Interviewer: The target is sn-1-specific diacylglycerol lipase ABHD11: MLLNYQYDQAQDSHGTQKATLVLIHGLFGSLSNLGIIAREFQGKFNLLQIDVRNHGHSAHSDEMNYQLMAQDVLQTLDHLNIEKFIAIGHSMGGKIAMKLADLAQDRMQKMIVLDMTPFAYQENHHDQIFKALSAVENAQIESRKEATEIMRQYLKEEMVIQFLLKSFSKGKWLFNVQALFNHYADILSWENQQVNPIPALFIKGGNSPYISKAEHFSAIETQFSHSQVKVIEQVGHWLHAEKPAVVNQMISGFIE

The starting nanobody is: EVQLVESGGGLVQPGRSLTLSCAASGFTFSETEMGWYRQAPGKQRELVAAIKGDRTDYADSVKGRFTISRDNAKNSIYLQMNSLRPEDTALYYCAAFAWFFFGYIYWGQGTQVTVSS

Designer: All structures and binding effects discussed here are computed predictions, not experimental measurements.

Interviewer: What does Y104N+I105Y do to the binder?

Designer: In CDR3, Y104 hydrogen-bonds to target N207, while I105 pairs backbones with N207 and rests against target N207, S208 and P209. The mutant is predicted to impair binding severely. No reliable bound structure emerges, and neither mutation can be blamed separately.

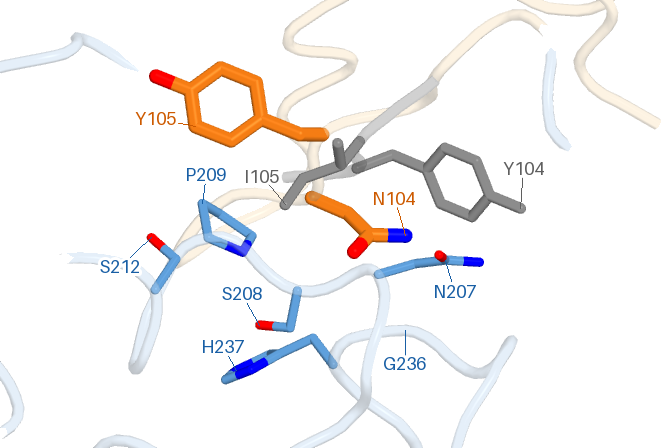
Y104N+I105Y near target N207, S208 and P209, with old side chains gray, new ones orange and target residues blue. Here and below, any dashes link polar atoms that lie close in one sampled model; some don't hold up in repeat predictions, and the text doesn't count them.

Interviewer: What about A98K?

Designer: A98, also in CDR3, has no consistent contact with the target. Predicted binding is improved, so this mutant becomes the template for further mutations. The lysine forms a salt bridge with target E157, and neighboring loop contacts shift. Reaching that carboxylate with a polar group probably helps.

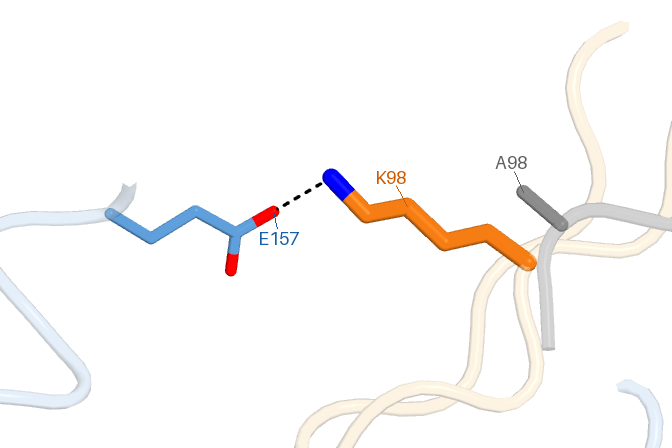
A98K beside target E157.

Interviewer: How does W99F fare?

Designer: This CDR3 tryptophan lies against target Y121, E123, H125, P209 and Y210. The swap is predicted to be very damaging. There is no dependable pose, but phenylalanine may be too small to span that surface.

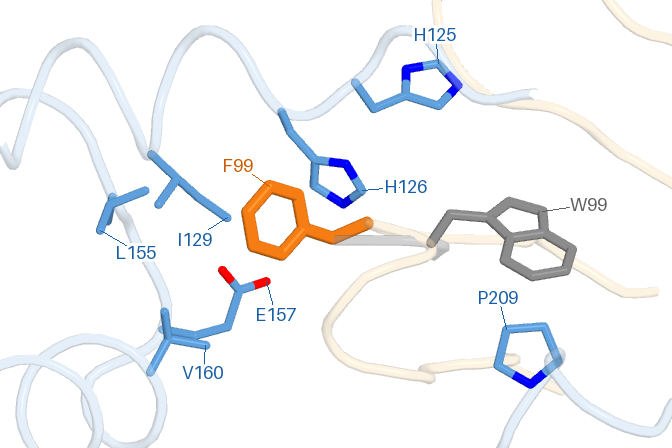
W99F with target residues including H125, H126 and P209.

Interviewer: And I105T?

Designer: I105 runs along target N207, S208 and P209. Predicted binding is greatly reduced, leaving the complex uncertain. Threonine could still make the backbone hydrogen bond, so the loss of nonpolar side-chain surface is the likelier cause.

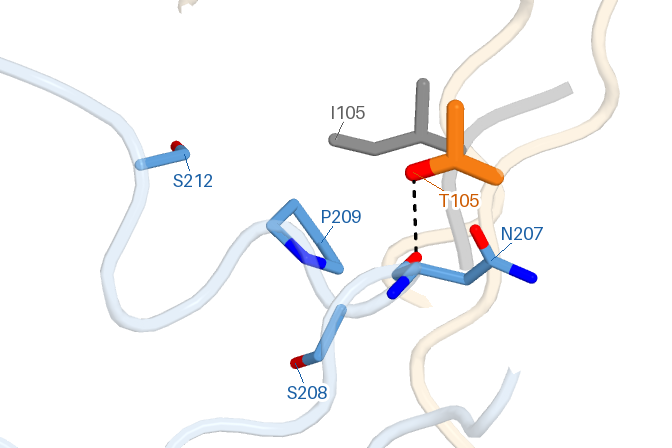
I105T beside target N207, S208, P209 and S212.

Interviewer: What happens with F101L+I105Y?

Designer: F101 in CDR3 touches target F28, H126, I129, V160, F163 and W238, and I105 covers the target's N207 to P209 stretch. The pair is predicted to impair binding badly, with no trustworthy pose. Earlier results make I105Y suspect, but leucine's own effect is unknown.

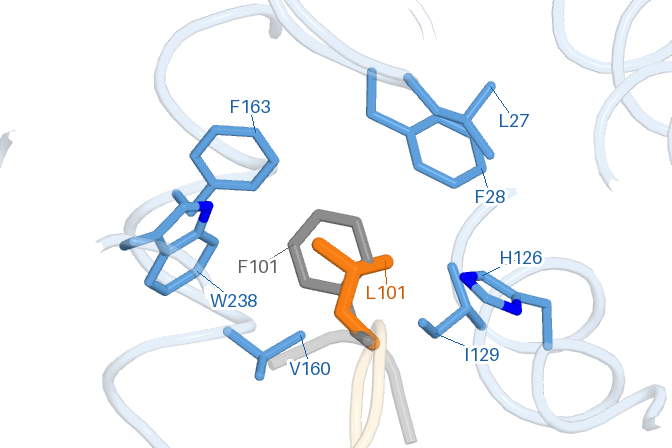
F101L amid target residues including F28, I129, F163 and W238.

Interviewer: What does F97D do?

Designer: F97, near the start of CDR3, leans on target P209 and K213. Aspartate is predicted to be highly damaging. The binder cannot be placed reliably, but proline and the hydrocarbon stem of lysine plausibly prefer a nonpolar partner, despite the lysine's positive charge.

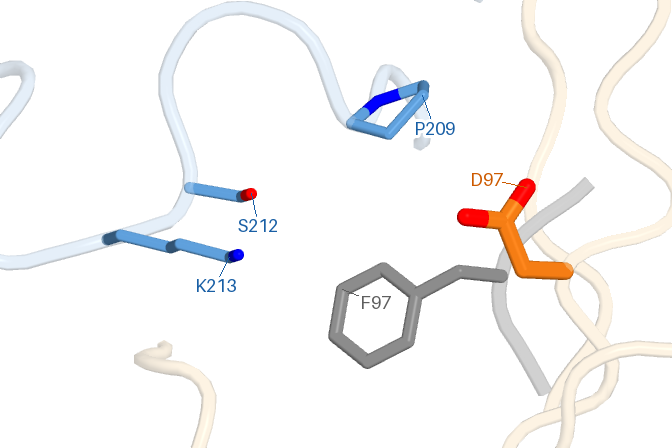
F97D near target P209, S212 and K213.

Interviewer: And W99L?

Designer: W99 spans the target surface from Y121 and H125 to P209 and Y210. Predicted binding is sharply reduced, and no clear arrangement emerges. Together with the phenylalanine result, this suggests that being hydrophobic is not enough here.

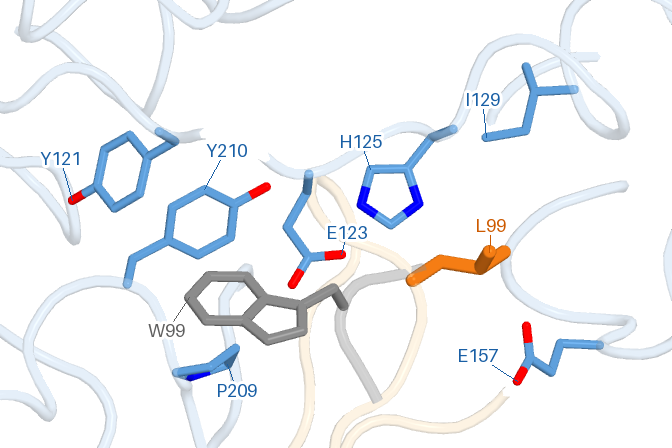
W99L with target residues including Y121, H125, P209 and Y210.

Interviewer: How about K98Y?

Designer: K98 makes the salt bridge to target E157. Predicted binding is essentially unchanged, and the template keeps lysine. Tyrosine hydrogen-bonds to the same glutamate, suggesting that a donor with enough reach can stand in for a positive charge.

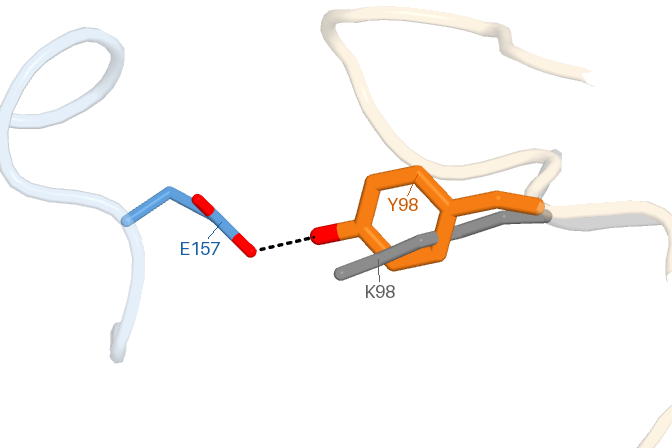
K98Y beside target E157.

Interviewer: What comes of F101I?

Designer: F101 sits in the largely hydrophobic target patch around I129, F163 and W238. The mutation is predicted to improve binding greatly, and it joins the template. Isoleucine keeps contact with F163 and W238 and adds a backbone hydrogen bond to W238. Binder F102 now meets target F163, and binder G103 pairs backbones with target H237, although binder W99 loses target H125. The smaller, branched side chain may let the loop settle more closely.

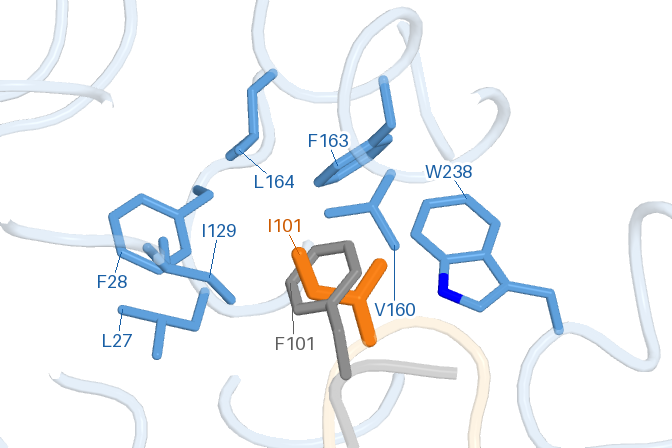
F101I amid target residues including I129, F163, L164 and W238.

Interviewer: What about K52T+G103L?

Designer: K52 in CDR2 hydrogen-bonds to target N124, and G103 in CDR3 has that backbone bond to target H237. Predicted binding is much reduced, with no credible pose. Leucine might crowd the backbone pairing, though the loss of the lysine could also matter.

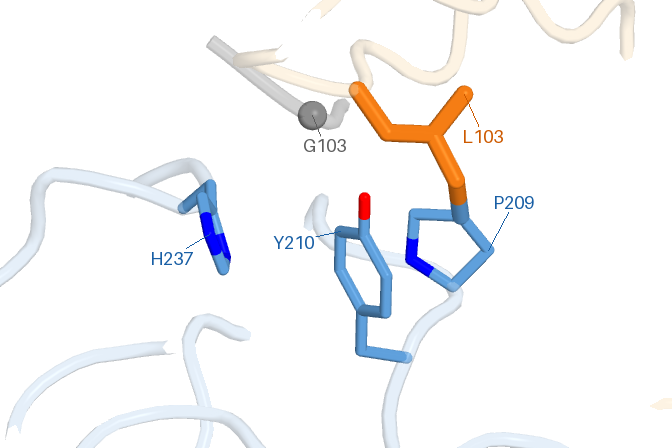
G103L near target P209, Y210 and H237.

Interviewer: And F97W?

Designer: F97 contacts both P209 and K213 on the target. Tryptophan is predicted to impair binding strongly. It keeps K213 but loses P209, so the larger ring probably cannot seat against the proline.

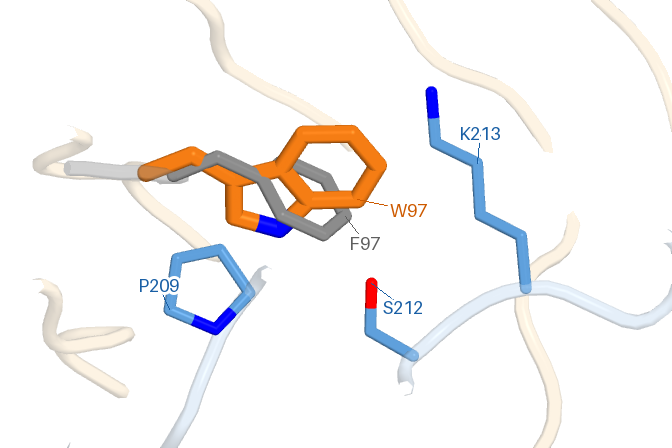
F97W beside target P209, S212 and K213.

Interviewer: How does E33M+F102I turn out?

Designer: E33 in CDR1 forms a salt bridge with target K213, and F102 in CDR3 nestles against target M159, V160, F163 and W238. The combination is predicted to be very damaging. Methionine touches target E123 instead, while isoleucine reaches only target E157 and V160. Losing the salt bridge, the aromatic contacts or both could explain it.

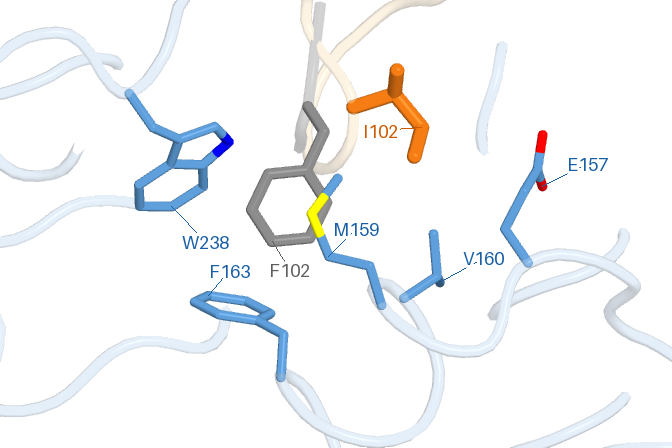
F102I with target E157, M159, V160, F163 and W238.

Interviewer: What does E31Q do?

Designer: E31 in CDR1 only grazes target H125. The mutation is predicted to be tolerated, with no real gain, so the template stays as it is. Glutamine finds no lasting contact, as might be expected at the edge of an interface.

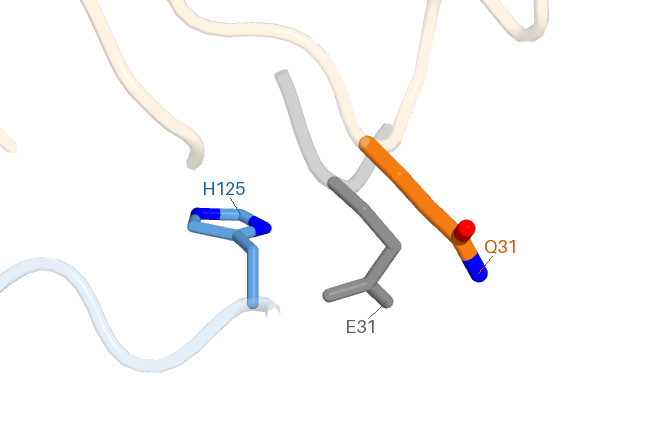
E31Q near target H125.

Interviewer: And F100G?

Designer: F100 in CDR3 touches target L27, F28, H126, I129 and Y184, and its backbone hydrogen-bonds to target Y210. Predicted binding is improved, making this the new template. Glycine keeps only the backbone bond, while binder W99 regains target H125 and binder K98 settles against target E157. Removing the ring may relieve crowding or allow a better turn, outweighing the contacts lost.

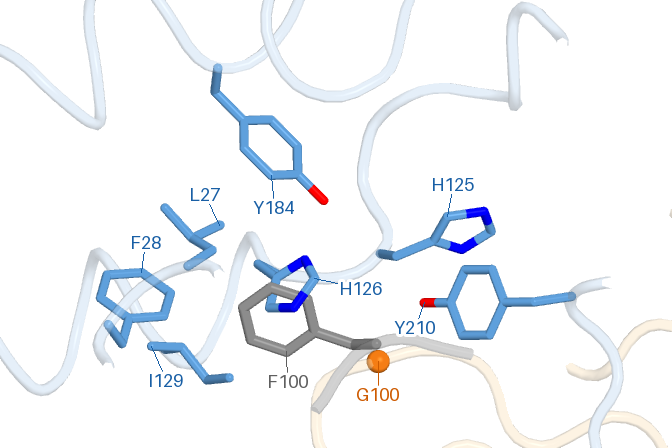
F100G with target residues including F28, H126, I129 and Y210.

Interviewer: What happens with W99H?

Designer: W99 now rests on target Y121, H125, P209 and Y210. Histidine is predicted to impair binding. It holds H125 and P209 but loses the tyrosines. Like phenylalanine and leucine, it probably lacks the breadth of tryptophan's fused rings.

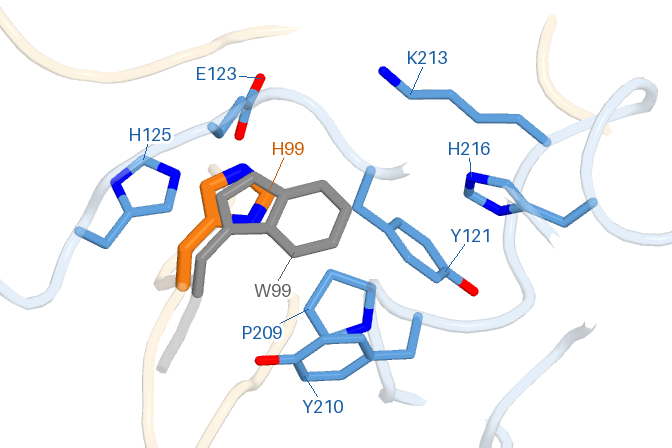
W99H among target residues including Y121, H125, P209 and Y210.

Interviewer: How about D57E+F97I?

Designer: D57 in CDR2 lies near the similarly charged target E215, and F97 contacts target P209 and K213. The pair is predicted to be advantageous, and both enter the template. The longer glutamate, though still near E215, forms a salt bridge with K213, as binder E33 loses its own. Isoleucine retains P209. A smaller residue at 97 may give the target lysine room to change partners, but neither mutation can be credited alone.

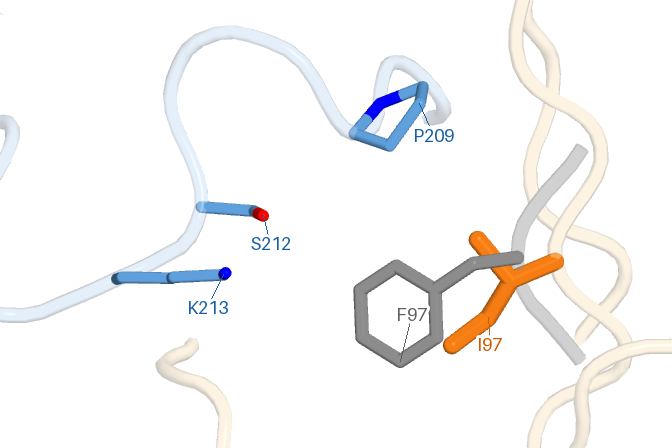
F97I beside target P209, S212 and K213.

Interviewer: Which design ranks highest overall?

Designer: The one carrying D57E+F97I+A98K+F100G+F101I, whose predicted binding is greatly improved over the start, with a confidently modelled interface. Its sequence is: EVQLVESGGGLVQPGRSLTLSCAASGFTFSETEMGWYRQAPGKQRELVAAIKGDRTEYADSVKGRFTISRDNAKNSIYLQMNSLRPEDTALYYCAAIKWGIFGYIYWGQGTQVTVSS

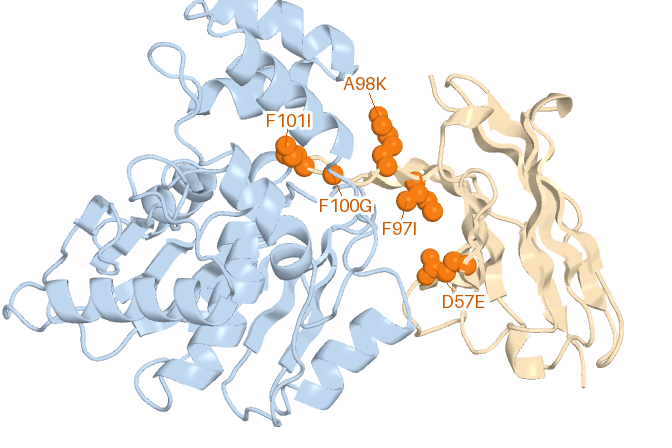
The whole final complex, with the target pale blue, the binder pale orange and side chains that differ from the start as orange spheres.

Interviewer: So what does this target want from a binder?

Designer: The predictions favor an interface carried by CDR3. They favor tryptophan at binder position 99, spanning target Y121, H125, P209 and Y210, and isoleucine at 101 beside phenylalanine at 102, against target F163 and W238. Glycine suits binder positions 100 and 103, whose backbones bond to target Y210 and H237. Binder Y104 and I105, along with framework W107, hold target N207. The evidence for side chains at 102, 103 and 104 comes only from paired mutations.

Around that core, the predictions favor a long hydrogen-bond donor at binder position 98, lysine or tyrosine, for target E157. They also favor a moderately sized hydrophobic residue at 97 against target P209, and an acidic side chain within reach of target K213. They disfavor aspartate or tryptophan at 97, smaller replacements for W99, and threonine or probably tyrosine at 105. Phenylalanine at 100 or 101 is also best avoided, since smaller residues there give better predicted binding even though they touch less of the target.